Mutations in a minibinder designed against a Bacteroidota D-alanyl-D-alanine dipeptidase

The starting design is a helical minibinder of 84 residues that rests its first and third helices against a D-alanyl-D-alanine dipeptidase from Bacteroidota. All structures described here are computed, as is every verdict on whether a mutation strengthens, weakens or maintains binding; nothing is measured.

Target sequence, which may be a single domain of the enzyme: MRDAGLVDVQFVNPDIRVYLRYSTRNNFLKKEMYGCLDHAYLQTMAAQKLDTAQQLLSGVDSNLHLLVWDAARPRSVQWKMWNTLQMPFNEKKRFVSNPKNGSIHNYGFAVDLTLCTSSGELLDMGTDFDYFGKAASASDEWELVQEKVLTEEQFDNRKLRRNVMLKAGFTTINSEWWHFNAMSRPEASAAYAILE

Starting binder sequence: SNSDANEERVERLNDRFVDAAEAVVRAGSEDVYEQAAILYLRFVAKLDRMLARGQITEAVRRFYVQEFADDLELMLEEGGYSPR

Here is the predicted structure of the unmutated complex.
């Protein structure tokens, strides 16, 4: 990662917390995927945005931290994840992007994260990481509250985190509340080499 | 924004075309490459229409055309067909 010109997010801001779910078995694949990779890395521009997001969060509540679950992911790990799934192609693609094209994570411009307290207690977001269902949606969340899929507390926690990330220059995707992009996939693939 | 909404539309279009291609590969017909080529050309035609309307850029069009090509390639390989 450092050899490819990416930066450690905790070096940029030590208040950022990291628990890489794919460095452990605590993920939807139930397998450790990263091998030696045990730090969260991002492209410099993305890491600077994340630093800004953490500073904004600390300004709201100094007891709150961004907790990074995933960041830069080499395409070799994308292949390992893809090859672990034993299902039809169109079903695999619902869980893992096609490694031939790559994921925005494979360029170092995406981060998956939640919030925690200084003591390490997670804020309730309504689902865990990589939940595949309606409650994972980042769009129309107030409708999900009205339907009792999310609580108002879960909605407010998601909104607090989303607001600081958006102000820092990230964008969202509709299907995954935890996921944020610092650059679009077309732009990243045109300007940057994919991480192998 | 309008560009985010249009890219989301392209992604949903890709999903529908992937489902169609999966059905073709699963059927196992000897004309699988011909049917895949027809799907590819239809996908490109839909993106070309969006480009002509100013809904996406040429760079965005090239990216998503390549994405579906990559999907077709991997799908055929996993279905046991040789690259062409």
């Amino acid at each position: 990662m450092r050899d490819a010109g990416l930066v450690d997010v905790q070096f940029v801001n030590p208040d950022i917390r990291v628990y890489l779910r794919y460095s452990t078995r605590n993920n939807f694949l139930k397998k450790e995927m990263y091998g030696c990779l045990d730090h969260a890395y991002l492209q410099t521009m993305a890491a600077q945005k994340l630093d800004t997001a953490q500073q904004l969060l600390s300004g709201v509540d100094s007891n709150l931290h961004l907790l990074v679950w995933d960041a830069a992911r080499p395409r070799s790990v994308q292949w390992k994840m893809w090859n672990t799934l034993q299902m039809p192609f169109n079903e695999k693609k619902r869980f893992v992007s096609n490694p031939k094209n790559g994921s925005i994570h494979n360029y170092g411009f995406a981060v998956d994260l939640t919030l925690c307290t200084s003591s390490g207690e997670l804020l309730d977001m309504g689902t865990d990481f990589d939940y595949f269902g309606k409650a994972a949606s980042a769009s129309d969340e107030w409708e999900l509250v009205q339907e009792k899929v999310l609580t108002e507390e879960q909605f407010d926690n998601r909104k607090l985190r989303r607001n600081v990330m958006l102000k820092a220059g990230f964008t969202t995707i509709n299907s995954e509340w935890w996921h944020f992009n610092a650059m679009s996939r077309p732009e990243a693939s045109a300007a940057y080499a994919i991480l192998e | 924004s309008n560009s985010d909404a249009n890219e989301e539309r392209v992604e949903r279009l890709n999903d529908r075309f992937v489902d169609a291609a999966e059905a073709v590969v699963r059927a196992g017909s000897e004309d699988v490459y011909e049917q895949a080529a027809i799907l590819y050309l239809r996908f490109v035609a839909k993106l070309d229409r969006m480009l002509a309307r100013g809904q996406i850029t040429e760079a965005v069009r090239r990216f998503y055309v390549q994405e579906f090509a990559d999907d077709l390639e991997l799908m055929l390989e996993e279905g046991g067909y040789s690259p062409r």

Helix 3 of the binder supplies most of the interface. Its V60 and F63 lie against target P186, with F63 also reaching R185 and S189. A series of acidic binder residues then forms salt bridges with the target: E67 with R185, D71 with K93, E73 and E77 with K100, and E78 with K92. Binder D70 hydrogen bonds to the target loop bearing N98 and N101, while binder L74 sits among target W79, W82, F89 and K100. From helix 1, binder E8, N14 and D19 hydrogen bond to target N174, K93 and N90, respectively, and binder V18 lies against target F89 and N90.

Each candidate carries binder mutations made on the incumbent, the best design so far, and is compared with it. The starting design is the first incumbent.

Candidate 1. The combination of E8A and E22L is predicted to be neutral. Both sites are in helix 1. Alanine at position 8 gives up the hydrogen bond to target N174, while leucine at position 22 keeps the glutamate's contact with target N90 and also reaches F89. A new hydrophobic contact may offset a lost polar one, or neither may matter much. The starting design is retained.

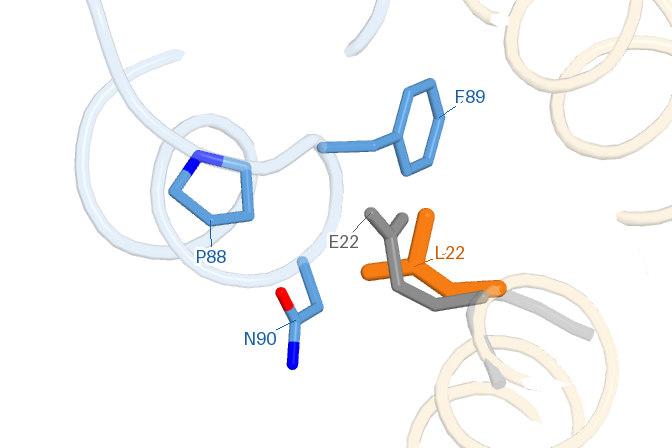
Binder mutation E22L near target P88, F89 and N90, with the old side chain in gray, the new one in orange and target residues in blue. Dashes in these pictures mark polar contacts in a single prediction; only those that persist from model to model count as bonds in the text.

Candidate 2. With A36L and F63H, the modelled interaction gets weaker. Position 36, in helix 2, has no persistent contact with the target as either residue. In helix 3, histidine at position 63 still lies against target R185 and P186, and it hydrogen bonds to R185 and S189, but the phenylalanine's packing against S189 is gone. Binder E67 gains a salt bridge to target K93. The added polar contacts bring no net benefit, which suggests that this patch prefers a nonpolar ring, although an effect of L36 on the binder's fold cannot be excluded. Neither mutation is kept.

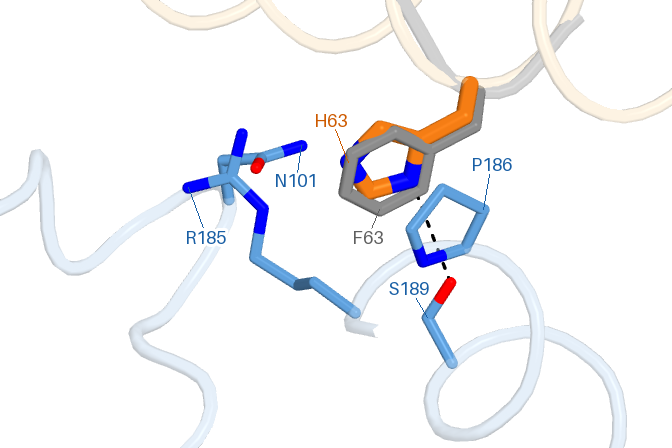
Binder mutation F63H with target N101, R185, P186 and S189.

Candidate 3. The design carrying E22V and A59T scores above the incumbent. Valine at position 22 preserves the contact with target N90 using a shorter, uncharged side chain. In helix 3, threonine at position 59 reaches target P186, where alanine made no lasting contact, and nearby binder F63 now also meets target N101. Fuller coverage of the proline is a plausible source of the gain, but the two mutations are not tested apart. Both are carried forward in the new incumbent.

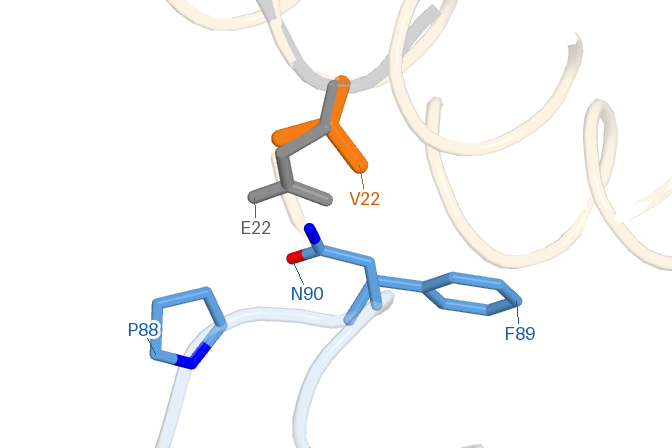
Binder mutation E22V beside target P88, F89 and N90.

Candidate 4. Introducing Q66K and D70S into helix 3 is predicted to be deleterious. Position 66 only grazes target N101, whether it is glutamine or lysine. Serine at position 70 keeps the backbone hydrogen bond to target N98 but loses the aspartate's hydrogen bond to N101 and its packing against K100 and N101. Binder F63 also loses contact with N101. Serine is probably too short to engage this loop fully, and the pair makes the binder more positive beside a basic surface. The incumbent stands.

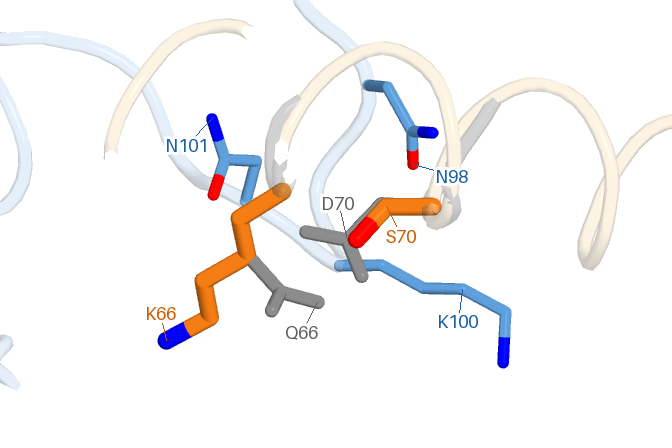
Binder mutations D70S and Q66K with target N98, K100 and N101.

Candidate 5. F63V together with E67D gives a design that is inferior by the score. Both mutations shorten helix 3 side chains. Where phenylalanine spanned target N101, R185, P186 and S189, valine touches only P186. Aspartate at position 67 retains the salt bridge to target R185 and the packing against N101, and adds a backbone hydrogen bond to N101. Binder D70, however, loses its hold on target N98 and N101. The cost may come from the missing ring, the disturbed neighbor or both, and the pair is discarded.

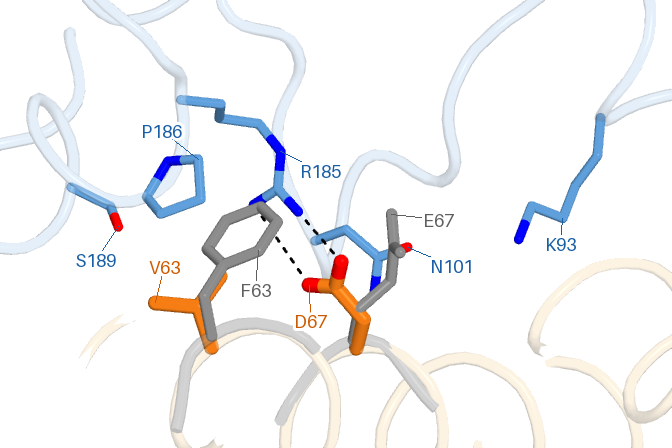
Binder mutations F63V and E67D with target K93, N101, R185, P186 and S189.

Candidate 6. D19S, in helix 1, and E78S, in helix 3, together weaken the modelled interaction. Serine at position 19 merely brushes target N90, to which the aspartate was hydrogen bonded. At position 78, the glutamate's hydrogen bond to target W82 and its salt bridge with K92 both disappear. Serine appears to lack the reach for either role, and it has no charge to offer the lysine. A new contact between binder R26 and target P88 does not make up the difference, so the incumbent is unchanged.

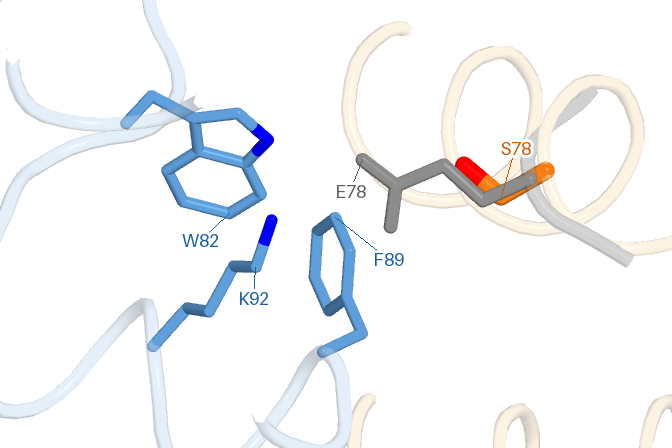
Binder mutation E78S near target W82, F89 and K92.

Candidate 7. The pairing of N14L with F63H scores below the incumbent. Leucine at position 14, in helix 1, cannot form the asparagine's hydrogen bond to target K93 and makes only marginal contact with it. Histidine at position 63 again hydrogen bonds to target R185 and S189, while giving up packing against N101 and S189, and binder E67 again gains a salt bridge to K93. F63H has now accompanied a decline with two different partners, making it the likelier cause. Neither mutation is adopted.

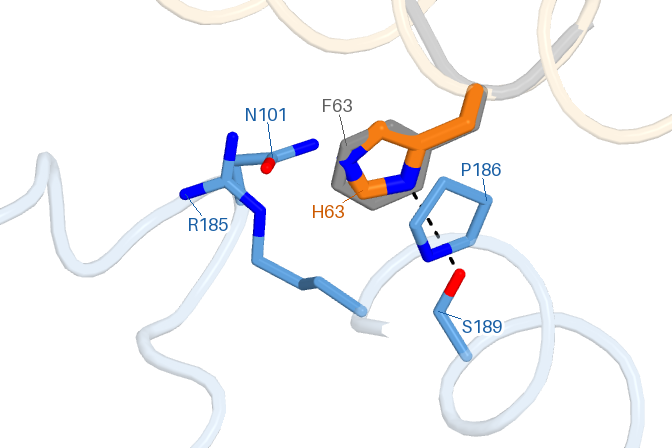
Binder mutation F63H among target N101, R185, P186 and S189.

Candidate 8. When N14L is combined with V22L, the modelled interaction stays about the same. Position 14 loses its hydrogen bond to target K93 as before, and binder E67 forms a salt bridge with that lysine. Leucine at position 22 adds target F89 to the valine's contact with N90, and as in candidate 1 the extra reach yields no net gain. The result suggests that the N14 hydrogen bond is dispensable and supports assigning the previous decline to F63H. The incumbent remains in place.

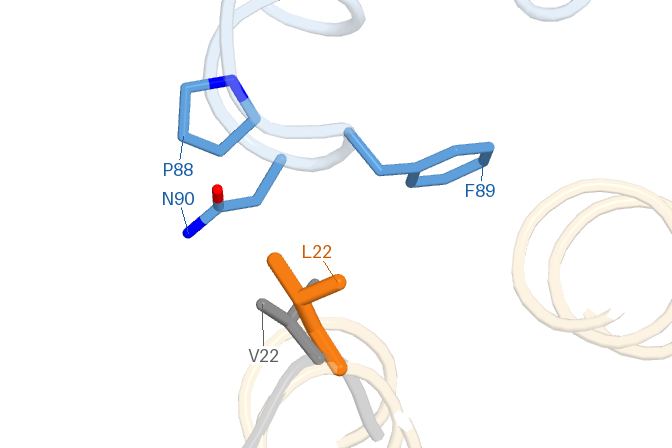
Binder mutation V22L with target P88, F89 and N90.

Candidate 9. D71N with E73G is predicted to be strongly deleterious. Asparagine at position 71 is close to aspartate in shape and keeps the contact with target F89 and the hydrogen bond to N98, but the salt bridge and packing with K93 are lost. Binder N14 also loses its hydrogen bond to K93, although binder V18 now touches that lysine. Glycine at position 73 gives up the salt bridge to target K100 and hardly contacts it. Removing the charge partners of both lysines probably explains much of the drop, and glycine may also destabilize helix 3. The pair is rejected.

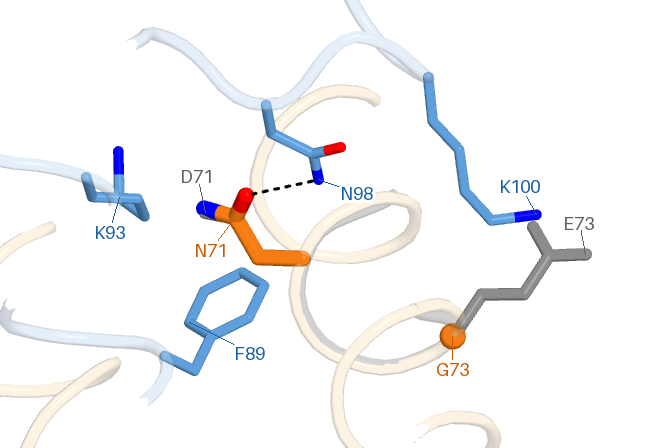
Binder mutations D71N and E73G with target F89, K93, N98 and K100.

Candidate 10. The design with D19K and M75W is inferior to the incumbent by the score. Lysine at position 19 loses the hydrogen bond to target N90 and finds no stable partner. In helix 3, tryptophan at position 75 lies against target F89 as methionine did, and binder E78 gains packing against target W82. Both replacements of D19 so far belong to lower-scoring candidates, consistent with a useful role for its hydrogen bond, though the added positive charge or the tryptophan's bulk could also contribute. Neither mutation is kept.

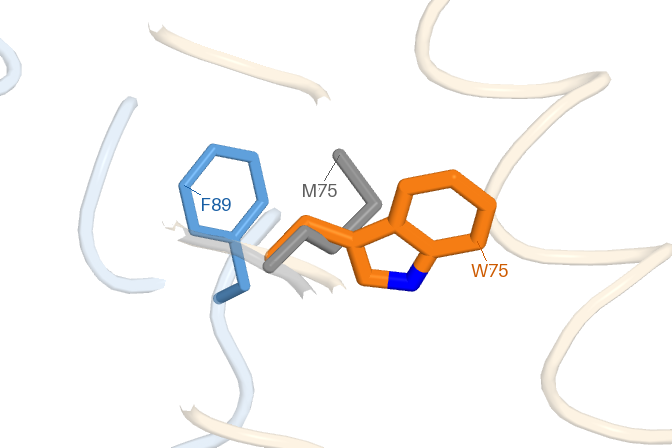
Binder mutation M75W beside target F89.

Candidate 11. With N14F and D70E, the modelled interaction gets much weaker. Phenylalanine at position 14 replaces the hydrogen bond to target K93 with a glancing contact. Glutamate at position 70 retains the backbone hydrogen bond to target N98 and the packing against K100 and N101, but no longer hydrogen bonds to N101, which bonds to binder E67 instead. Binder F63 loses contact with target N101 and S189, and binder V18 with target N90. Read alongside D70S, this suggests that the loop favors the particular geometry of aspartate, although the bulky F14 may share the responsibility. The incumbent stands.

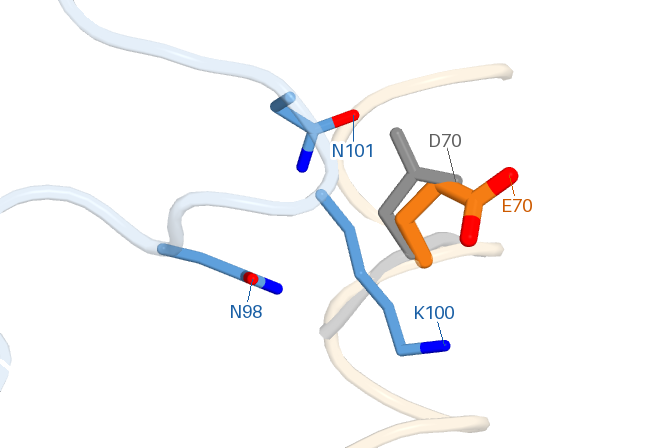
Binder mutation D70E with target N98, K100 and N101.

Candidate 12. E7N and M75L yield a design that scores about level with the incumbent. Position 7, in helix 1, loses only a faint contact with target P186. Leucine at position 75 takes over the methionine's packing against target F89, while binder V18 and V22 gain contacts with target K93 and F89, respectively. A hydrophobic side chain of similar size thus seems sufficient at position 75. With no clear gain, the mutations are not carried forward.

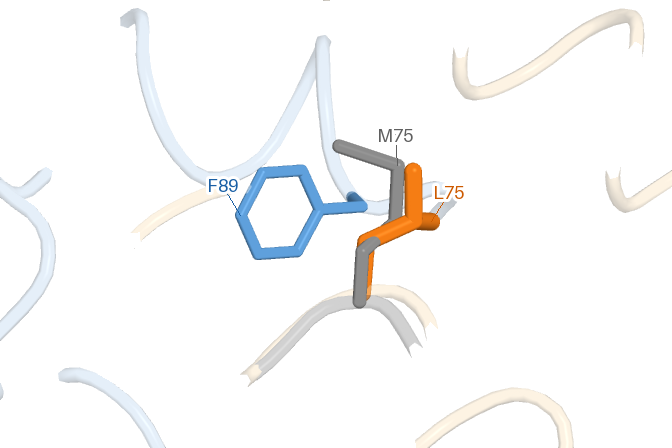
Binder mutation M75L beside target F89.

Candidate 13. N14L combined with R42E is superior by the score. Leucine at position 14 once more gives up the hydrogen bond to target K93, and binder E67 bridges to K93 as well as R185. Position 42, in helix 2, has no persistent target contact before or after. The contacts alone do not explain the gain, since the same rearrangement at K93 occurs in candidates 7 and 8. Exchanging arginine for glutamate may improve long-range attraction to the basic site, or may act within the binder. This candidate becomes the incumbent, adding N14L and R42E to E22V and A59T.

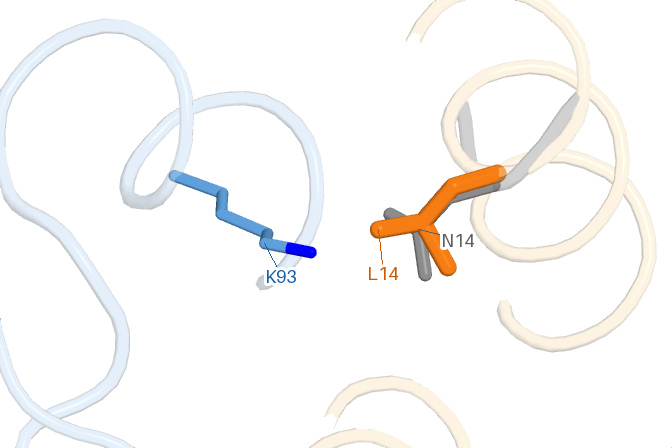
Binder mutation N14L near target K93.

Candidate 14. The design bearing D71L and E78Y scores far below the incumbent. Leucine at position 71 lies against target F89 and N98 but forms neither the salt bridge to K93 nor the hydrogen bond to N98. Tyrosine at position 78 trades the polar links to target W82 and K92 for contact with F89. Binder E67 loses its bridge to K93 and its packing against N101, and binder D70 loses its backbone hydrogen bond to N98. New contacts from binder D15 and V18 to K93, and from E67 to N98, do not compensate. In keeping with candidates 6 and 9, these positions appear to favor carboxylates despite the aromatic target residues nearby. Both mutations are discarded.

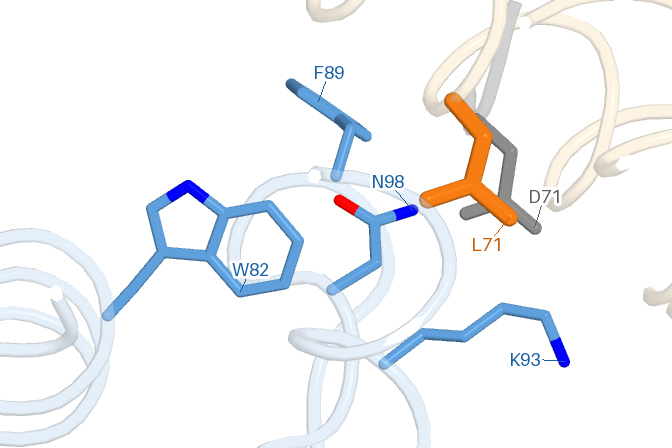
Binder mutation D71L with target W82, F89, K93 and N98.

Candidate 15. R26I with E67R is predicted to be severely deleterious. In the incumbent, R26 of helix 1 only skims target P88, whereas E67 of helix 3 pairs with target K93 and R185 and lies against N101. The mutant cannot be placed reliably on the target, so its contacts are unknown. Repulsion between an arginine at position 67 and those basic residues is the likeliest explanation, though a contribution from R26I is not ruled out. The incumbent is retained.

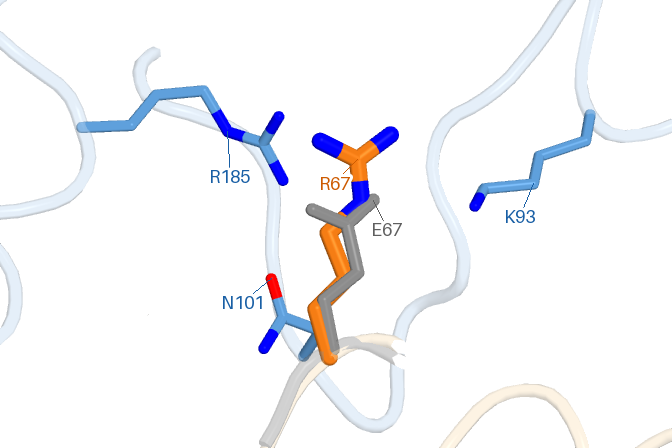
Binder mutation E67R, with the variant laid onto the incumbent's pose, near target K93, N101 and R185.

The best design overall is candidate 13, which carries N14L, E22V, R42E and A59T. It scores above the starting design, and its interface is predicted with confidence.

Final binder sequence: SNSDANEERVERLLDRFVDAAVAVVRAGSEDVYEQAAILYLEFVAKLDRMLARGQITETVRRFYVQEFADDLELMLEEGGYSPR

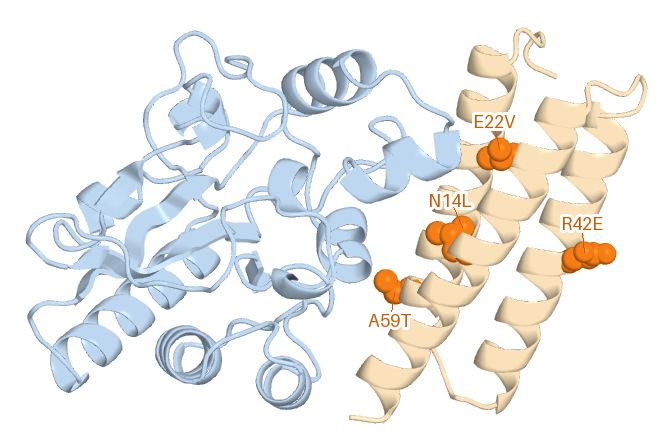
The whole final complex, with the target in pale blue, the binder in pale orange and the side chains that differ from the start as orange spheres.

For this target, the predictions favor a binder with an acidic helix 3: E67 between target K93 and R185, D71 at K93 and N98, E73 and E77 at K100, and E78 at W82 and K92. Aspartate appears best suited to binder position 70, where it hydrogen bonds to target N101. Packing complements these charges, with binder F63 covering the patch around target P186 alongside T59 and V60, and binder V18, L74 and a methionine or leucine at position 75 meeting target F89. In helix 1, the predictions favor keeping D19 as a partner for target N90, and they accommodate leucine at position 14 and valine or leucine at position 22. These preferences are inferred from paired mutations, and the roles of V18, V60, L74 and E77 rest on modelled contacts alone. The predictions argue against neutralizing or reversing the interface acids, shortening or lengthening D70, and replacing F63 with a smaller or more polar residue, even when the replacement brings new hydrogen bonds.